The target is a PPOX class F420-dependent oxidoreductase from Solirubrobacterales.

Target sequence: MADTLDGRAREIVADKNFAHLAVPRKDGSIQSVVIWADVDDHGRVTVNSAEGRGWPANLRRAGQATISVANAENPYEFVSLVGKVVEDTHEGADDHIDALAKKYLDADSYPFRQEGEQRIKFVLAPERVALQG

Starting minibinder sequence: SRSERLERLIRNGDRALALMRALKRAGVSKADARVIVEEFIRENGLELALPELMHPFDDVFGDDDDDDR

Modelled complex:
Amino acid sequence: MADTLDGRAREIVADKNFAHLAVPRKDGSIQSVVIWADVDDHGRVTVNSAEGRGWPANLRRAGQATISVANAENPYEFVSLVGKVVEDTHEGADDHIDALAKKYLDADSYPFRQEGEQRIKFVLAPERVALQG
Amino acid sequence: SRSERLERLIRNGDRALALMRALKRAGVSKADARVIVEEFIRENGLELALPELMHPFDDVFGDDDDDDR
């Protein structure tokens, strides 16, 4: 099913494994960051950031990123994909980072909010999905 | 409990952020500050939060990759 994650690839991204996101900078070099990620009900990858940071600005400019997620329990098992931005919104972004905090930290809300911070939710349609291991 | 865990996460997250700012004010290099902050994170049970806490670290010490000017 194009543009959706299912099966084992979905399980690896949906579990509390760290995602590695790679995105080009303005100068063409690749920025690589480690982030939290999840999968929505439609099998799309969701990630969160805050305004003023580099990687969301680069993601907006490129319209896509490469994402890799290794199974923390077996790092020879990993997913690689291209994520195309299909949503870029502040709407629901606070709830989304709270949900990520629940997934990764078992916390009822995101505990690291900063004064004046504005969260951003990205939804990425997966392409070129490869599962190894 | 969950409530106690959230309070500890908030408290230790605030302490990590305060540490970052104090190291910056003291003129500690970004490389040395990173080691100190990451050790604090590991010592205080924040390992799964490491990705989220290191974004504020870059806010304080400057993101080498910030090119959205």
């Amino acid at each position: 099913m194009a543009d959706t994650l299912d099966g084992r690839a979905r399980e690896i991204v949906a579990d509390k494994n760290f995602a590695h996101l790679a995105v080009p900078r303005k100068d063409g070099s690749i920025q690589s960051v480690v982030i939290w990620a999840d999968v929505d009900d439609h099998g799309r990858v969701t990630v969160n950031s805050a305004e003023g940071r580099g990687w969301p600005a680069n993601l907006r400019r490129a319209g896509q990123a490469t994402i890799s997620v290794a199974n923390a329990e077996n790092p020879y098992e990993f997913v690689s994909l291209v994520g195309k931005v299909v949503e870029d919104t502040h709407e629901g972004a606070d709830d989304h980072i709270d949900a990520l905090a629940k997934k990764y930290l078992d916390a009822d809300s995101y505990p690291f909010r900063q004064e004046g911070e504005q969260r951003i939710k990205f939804v990425l349609a997966p392409e070129r999905v490869a599962l190894q291991g | 409990s969950r409530s106690e865990r959230l309070e500890r996460l908030i408290r230790n997250g605030d302490r990590a952020l305060a540490l970052m700012r104090a190291l910056k004010r003291a003129g500690v290099s970004k490389a040395d500050a990173r080691v100190i902050v990451e050790e604090f994170i590991r010592e205080n049970g924040l390992e799964l939060a490491l990705p989220e806490l290191m974004h504020p670290f870059d806010d304080v010490f400057g993101d080498d990759d910030d090119d959205d000017r």

All structures and binding outcomes described here are computational predictions, and none was measured in an assay.

The first candidate was R2W+L9I, which decreased binding according to the structural model. In the starting design, the binder's R2 formed salt bridges with target D106 and D108, while its L9 rested against target L105 and P111. Tryptophan removed a positive charge near the target's K102, but it also gave up those salt bridges, possibly a poor trade. The variant could not be placed reliably, and the starting design remained the current lead.

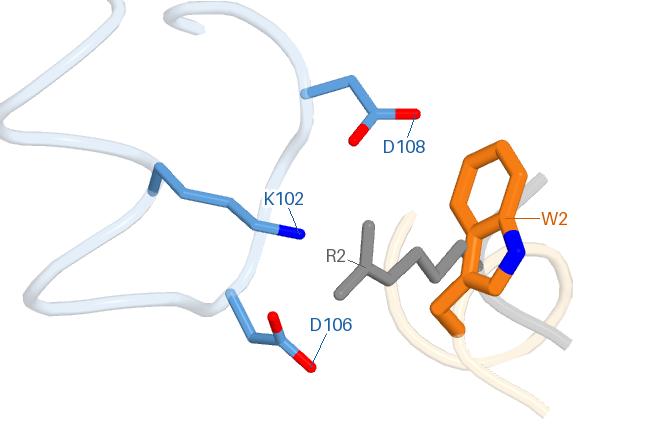
R2W beside target K102, D106 and D108, with the old side chain in gray, the new one in orange and target residues in blue. Each close-up shows one of several predicted models, with close polar atoms joined by dashes; a bond that most other predictions lack is treated as absent in the text.

With I10Y+P51L+E52L, binding was expected to fall far below that of the current lead. The binder's I10 had touched target P111, and its P51 had nestled against target F18, V34, I35 and W36. Binder E52 had lain against target W36 and Y110, hydrogen bonding to Y110 and forming a salt bridge with R119. Leucine can make neither polar interaction, though without a dependable pose any of the substitutions could have contributed.

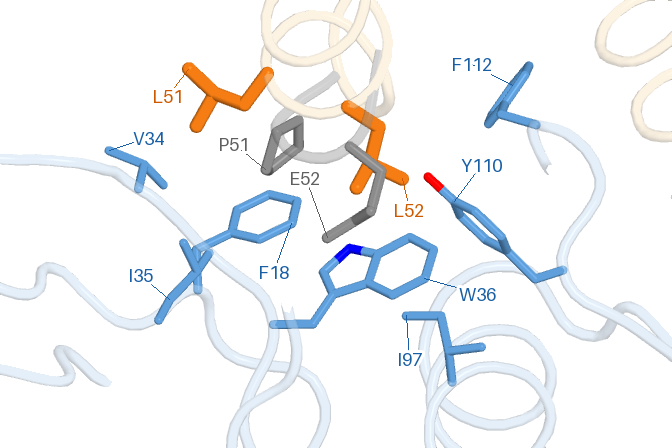
E52L and P51L among target residues including F18, W36 and Y110.

E52W+D68W left the binder's predicted hold on the target much looser. D68, in the binder's acidic tail, had no lasting contact to lose, which pointed toward position 52. A bulky, neutral indole there could not replace glutamate's pairing with target R119, although the modelled complex was too uncertain to show what it did instead.

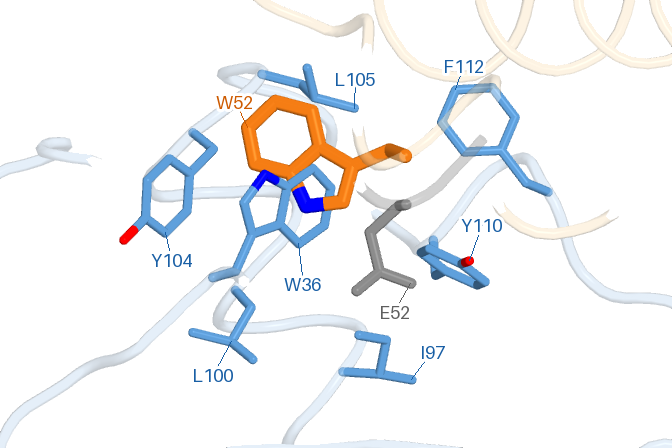
E52W laid onto the earlier design's pose, near target W36, Y104 and Y110.

In the structural model, L48I+E52F+D67S sharply decreased binding. The binder's L48 had leaned on target F18 and made a backbone hydrogen bond to target W36, while binder D67 had no consistent partner. No trustworthy pose emerged. Phenylalanine lacks the charge of E52, and isoleucine's branch near the backbone may also have disturbed the fit at position 48.

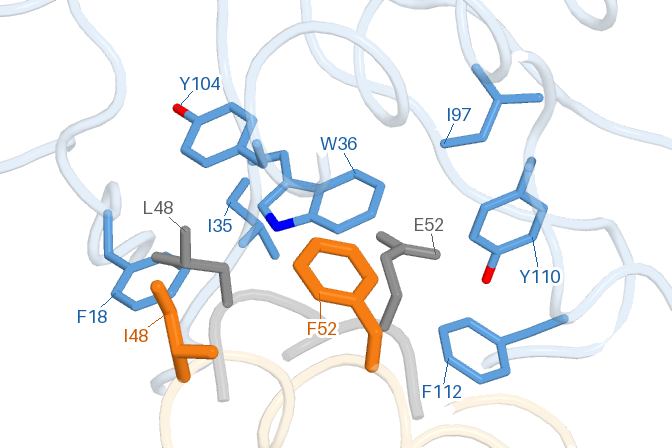
E52F and L48I with target residues including F18, W36 and Y110.

For P51V+L53Y, binding was expected to drop steeply relative to the current lead. Both substitutions lay in the binder's third helix, where P51 met the target patch around F18 and L53 met target F112. The new contacts could not be resolved, but E52 was intact, suggesting that the shape of its nonpolar neighbors mattered too.

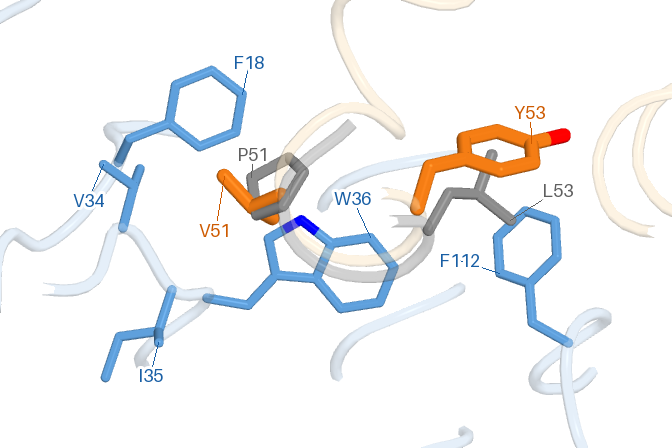
P51V and L53Y near target F18, V34, I35, W36 and F112.

R21H+E52L made the computed grip far looser, with no convincing placement on the target. R21, in the binder's first helix, had hydrogen bonded to target Q114, which the shorter histidine might not reach. Leucine again removed the carboxylate that served target Y110 and R119, a plausible cost even with the binder's P51 retained.

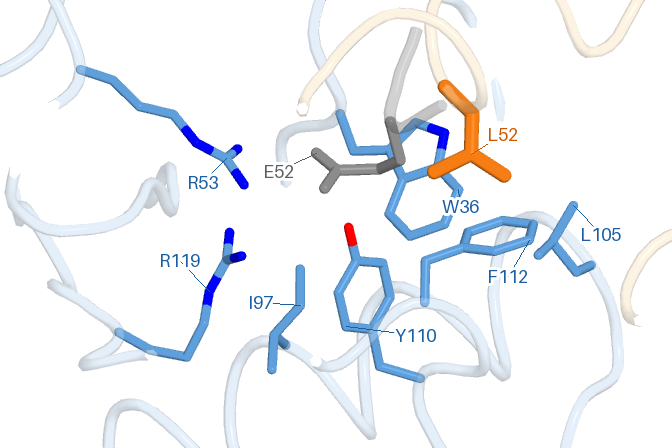
E52L amid target residues including W36, Y110 and R119.

According to the model, L6V+I10L+L17E decreased binding. All lay in the binder's first helix: L6 grazed target A107, S109 and P111, I10 sat against P111, and L17 against Q114. Valine shortened one side chain, leucine reshaped another, and glutamate put charge at a packing position. Those changes may have loosened the helix's fit, but the pose was too uncertain to tell.

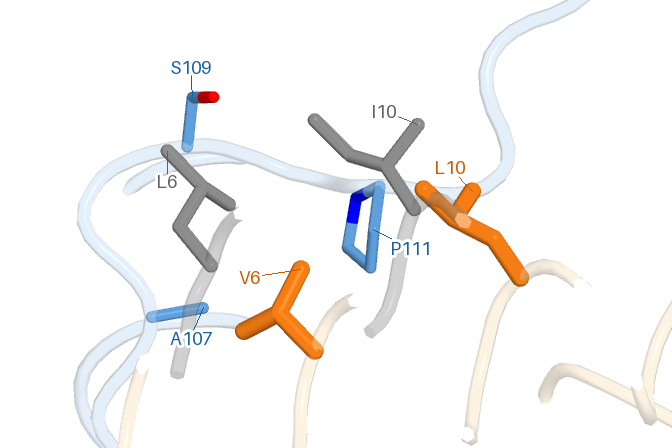
L6V and I10L beside target A107, S109 and P111.

Once R2F+L17V+E52D was introduced, expected binding fell far below the current lead's. Phenylalanine could not keep the binder's salt bridges to target D106 and D108, and valine offered less reach toward target Q114. Aspartate preserved the charge at position 52 but is one carbon shorter, perhaps too short to engage target Y110 and R119 together. No reliable structure was available to check this.

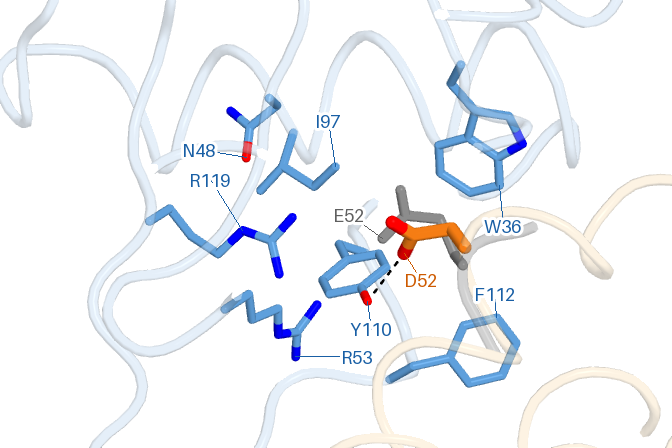
E52D near target residues including W36, Y110 and R119.

L6V+E52D loosened the predicted hold and left the binding geometry unsettled. Because the binder's L6 had only skimmed the target loop around A107, the result added to the suspicion that position 52 needed glutamate's length as well as its charge. Still, valine is less comfortable in a helix than leucine and could have shared the blame.

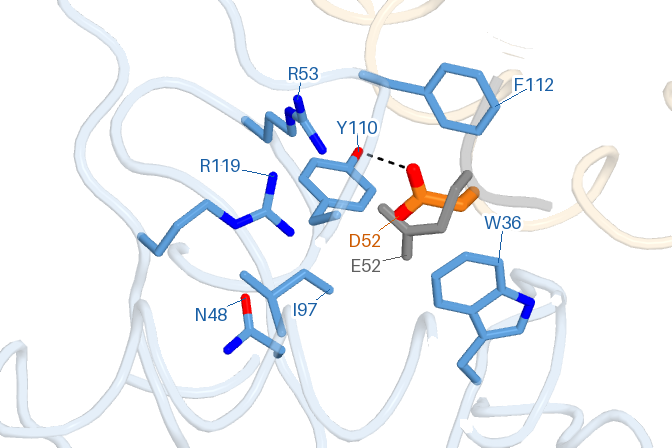
E52D with surrounding target residues including N48, R53, Y110 and R119.

The model indicated that L17V+L53F+D67T decreased binding. Binder L17 and L53 had rested on target Q114 and F112, respectively, while binder D67 had no regular contact. An aromatic ring beside F112 might seem attractive, but it is larger and less adaptable than leucine. With no credible pose, a poor fit there could not be separated from lost packing at position 17.

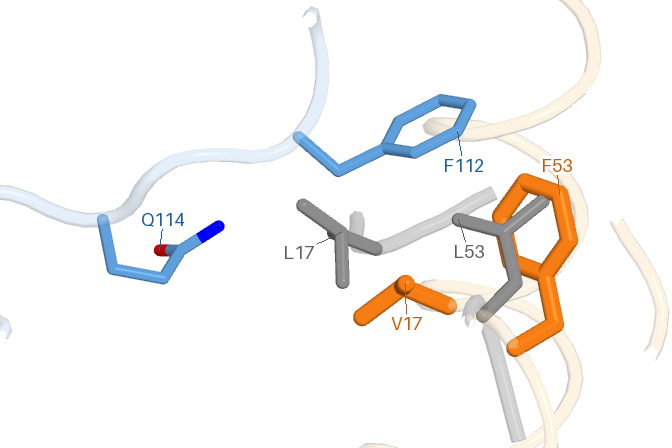
L53F and L17V beside target F112 and Q114.

With L48V+L53Y, binding was expected to decline greatly against the current lead. Valine shortened the binder side chain that had met target F18, and tyrosine enlarged the one that had met target F112. Their new contacts were uncertain. Each aromatic replacement of binder L53 had accompanied a loss, hinting that leucine suited this spot better, though none came alone.

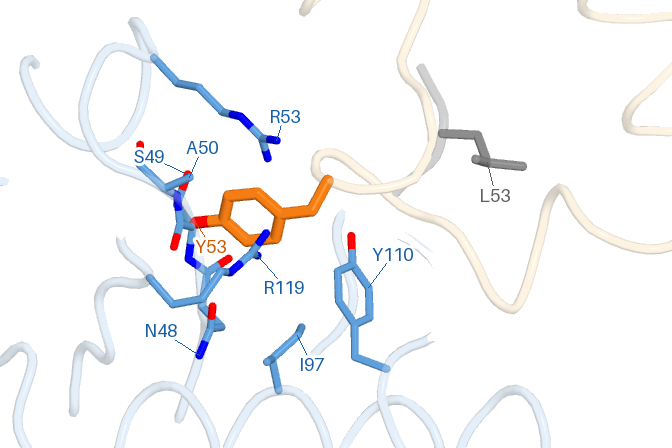
L53Y laid onto the earlier design's pose, near target N48, R53, Y110 and R119.

I10M+E52F+D63R left the modelled hold much weaker, without a well-defined complex. Methionine changed the binder side chain resting on target P111, and arginine reversed a tail charge that lay lightly against target Q31 and G54. The likeliest cost was again the loss of binder E52's polar bonds to target Y110 and R119.

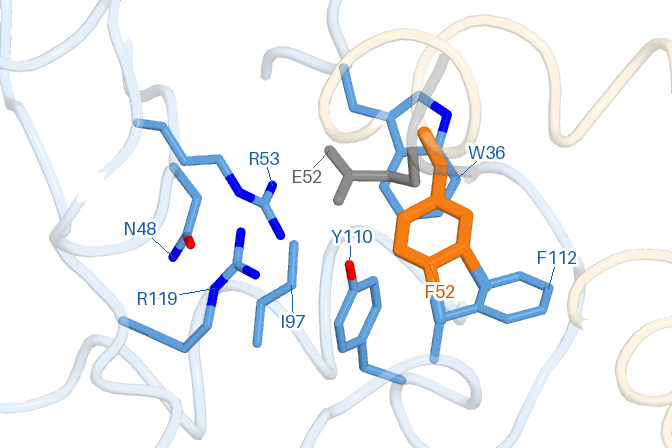
E52F among target residues including W36, Y110 and R119.

According to the structural model, D67E+D68N left binding essentially unaffected. Neither position in the binder's tail held a persistent target contact before or after, so lengthening one acid and neutralizing the other apparently changed little. The starting design stayed on as the current lead.

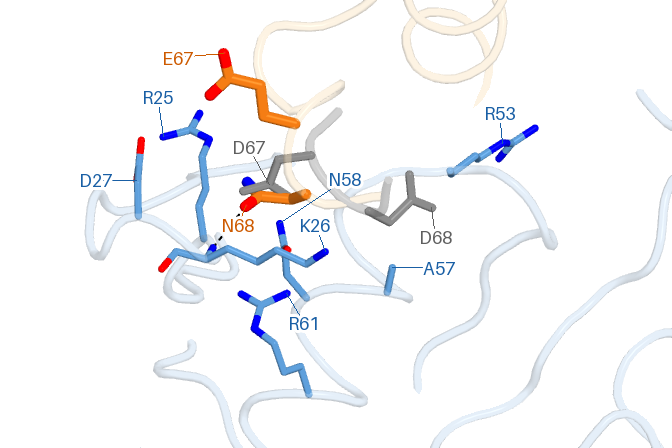
D67E and D68N with target residues including R25, K26 and R61.

For E47A+H55F, binding was expected to increase relative to the current lead. Binder position 47 only brushed target F18, before and after. The clearer change came at binder position 55, where histidine had touched target R53 and phenylalanine now reached V33, I35 and W55 as well. A nonpolar ring probably suited this largely hydrophobic patch better.

Elsewhere, binder R2 and D65 gained hydrogen bonds involving backbone atoms, with target D106 and R25 respectively. The binder's L9 and I10 lost their packing against target P111, as did its P51 against target I35. Both substitutions were carried forward in the new lead.

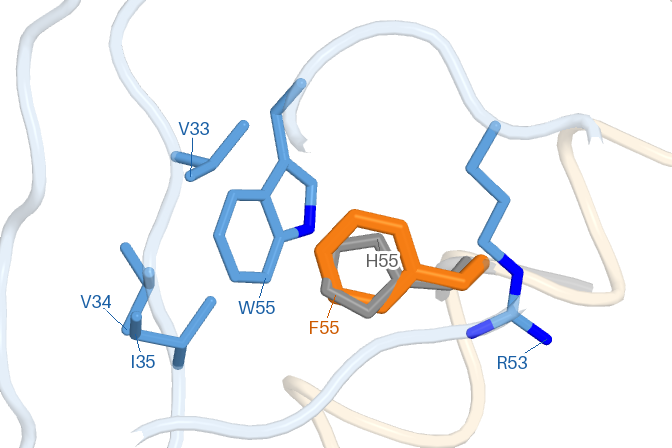
H55F beside target V33, V34, I35, R53 and W55.

R2N+E52A made the predicted hold far looser than the current lead's. Binder N2 merely grazed target D106, giving up arginine's salt bridges to D106 and D108 and its hydrogen bond to the D106 backbone. Binder A52 still touched target W36 and Y110 but lost the hydrogen bond to Y110 and the salt bridge to R119. Packing seemingly could not make up for the combined loss of these polar anchors.

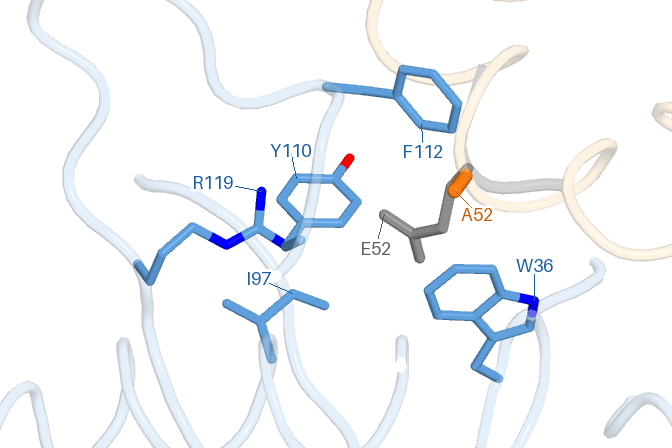
E52A near target W36, I97, Y110, F112 and R119.

In the model, D14L+A47L+F55H greatly decreased binding. The binder's new leucines made only glancing contacts, L14 with target P111 and F112 and L47 with target F18. Histidine at binder position 55 kept target V33 and R53 and hydrogen bonded to the V34 backbone, but lost I35 and W55. That supported the value of phenylalanine there, although binder R2 also lost its salt bridge to target D108. The current lead was kept.

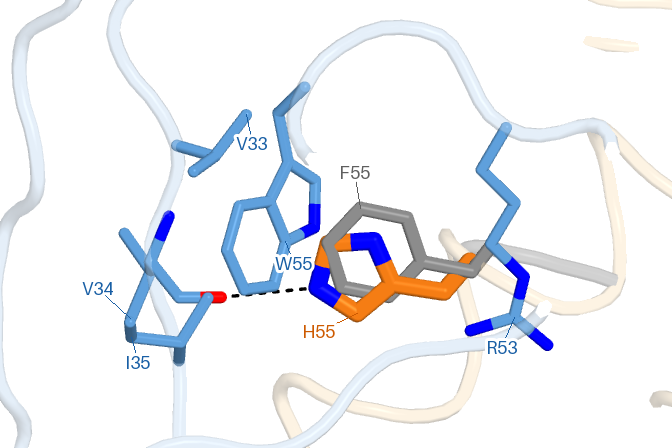
F55H beside target V33, V34, I35, R53 and W55.

With D14F+P56H+D67E, binding was expected to rise far above that of the current lead. Binder P56 had scarcely reached target R53, whereas histidine hydrogen bonded to target Y110 and the backbone of F112, and lay against F112 too. Replacing proline may also have steadied the third helix. Binder F14 lightly touched target P111 and F112, where aspartate had made no lasting contact, and the binder's I10 and L17 gained packing on P111 and F112, respectively.

In the current lead's model, binder D67 had engaged target R25 and K26 and formed a salt bridge with R61; E67 simply rested on target A57. The new contacts made H56 the most plausible source of the gain, but no candidate isolated it. All three substitutions passed into the new lead.

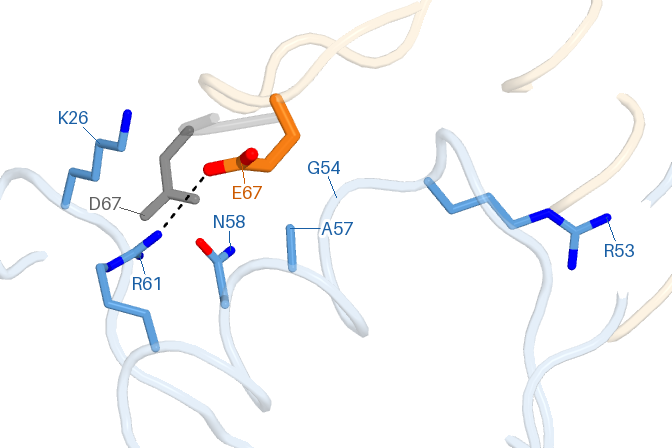
D67E, with the old binder laid onto the new pose, near target K26, A57 and R61.

G13L+E52Q left the computed hold looser than the current lead's. Leucine at binder position 13 packed against target P111 and F112, where glycine had only skimmed F112. Binder Q52 kept the contacts with target W36 and Y110, including the hydrogen bond, and added F112, but lost glutamate's salt bridges to target R53 and R119. Binder H56 also lost its hydrogen bond to the target's F112 backbone. The extra packing apparently did not repay these losses, and neither substitution was kept.

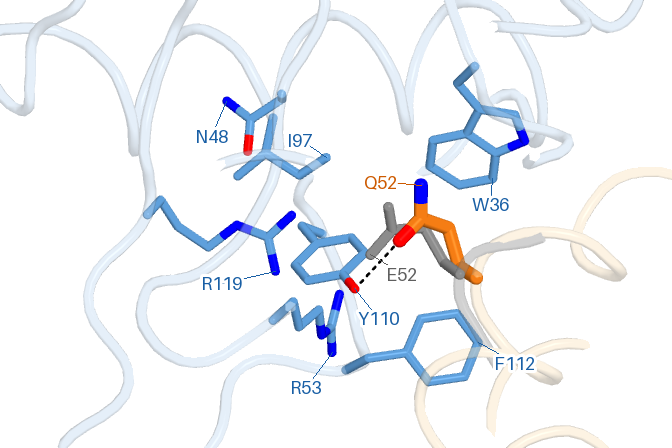
E52Q among target residues including W36, R53, Y110 and R119.

The best design overall was therefore D14F+E47A+H55F+P56H+D67E, predicted to bind far better than the starting design and with a confidently modelled interface.

Final sequence: SRSERLERLIRNGFRALALMRALKRAGVSKADARVIVEEFIRENGLALALPELMFHFDDVFGDDDDEDR

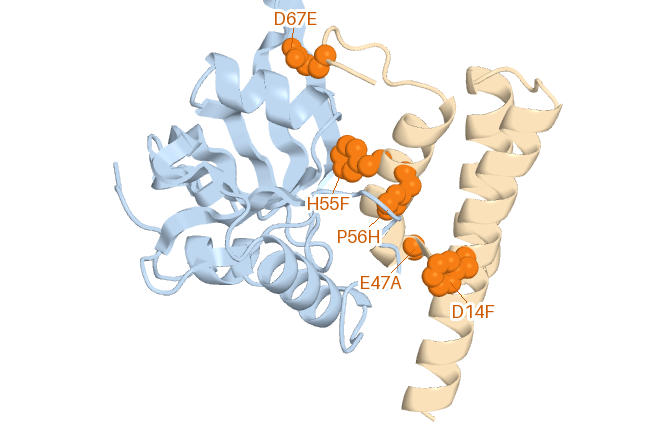
The final complex, with the target in pale blue, the binder in pale orange and side chains that differ from the start as orange spheres.

For this target, the predictions favor a binder whose third helix combines a glutamate with close nonpolar packing. Binder E52 lay against target W36 and Y110, hydrogen bonded to Y110 and paired with R53 and R119. Every candidate that replaced it fared worse, always alongside other substitutions, suggesting that both charge and length count. Around it, the favored binder residues are L48 and P51 against the target's F18 patch, L53 against F112, phenylalanine at 55 against V33, I35, R53 and W55, and histidine at 56 for hydrogen bonds to Y110 and the F112 backbone.

On the binder's first helix, the predictions favor arginines at 2 and 5 facing the target's acidic D106 region, and aliphatic side chains at 6, 9, 10 and 17 along target A107, L105, P111 and F112. Binder D59 and D65 supply acidic partners for target R53 and R25, while tail positions 67 and 68 appear tolerant of mild changes. The changes to avoid are neutralizing or shortening E52, removing the charge of R2, putting aromatic rings at 53, and reshaping the snug side chains at 48 and 51.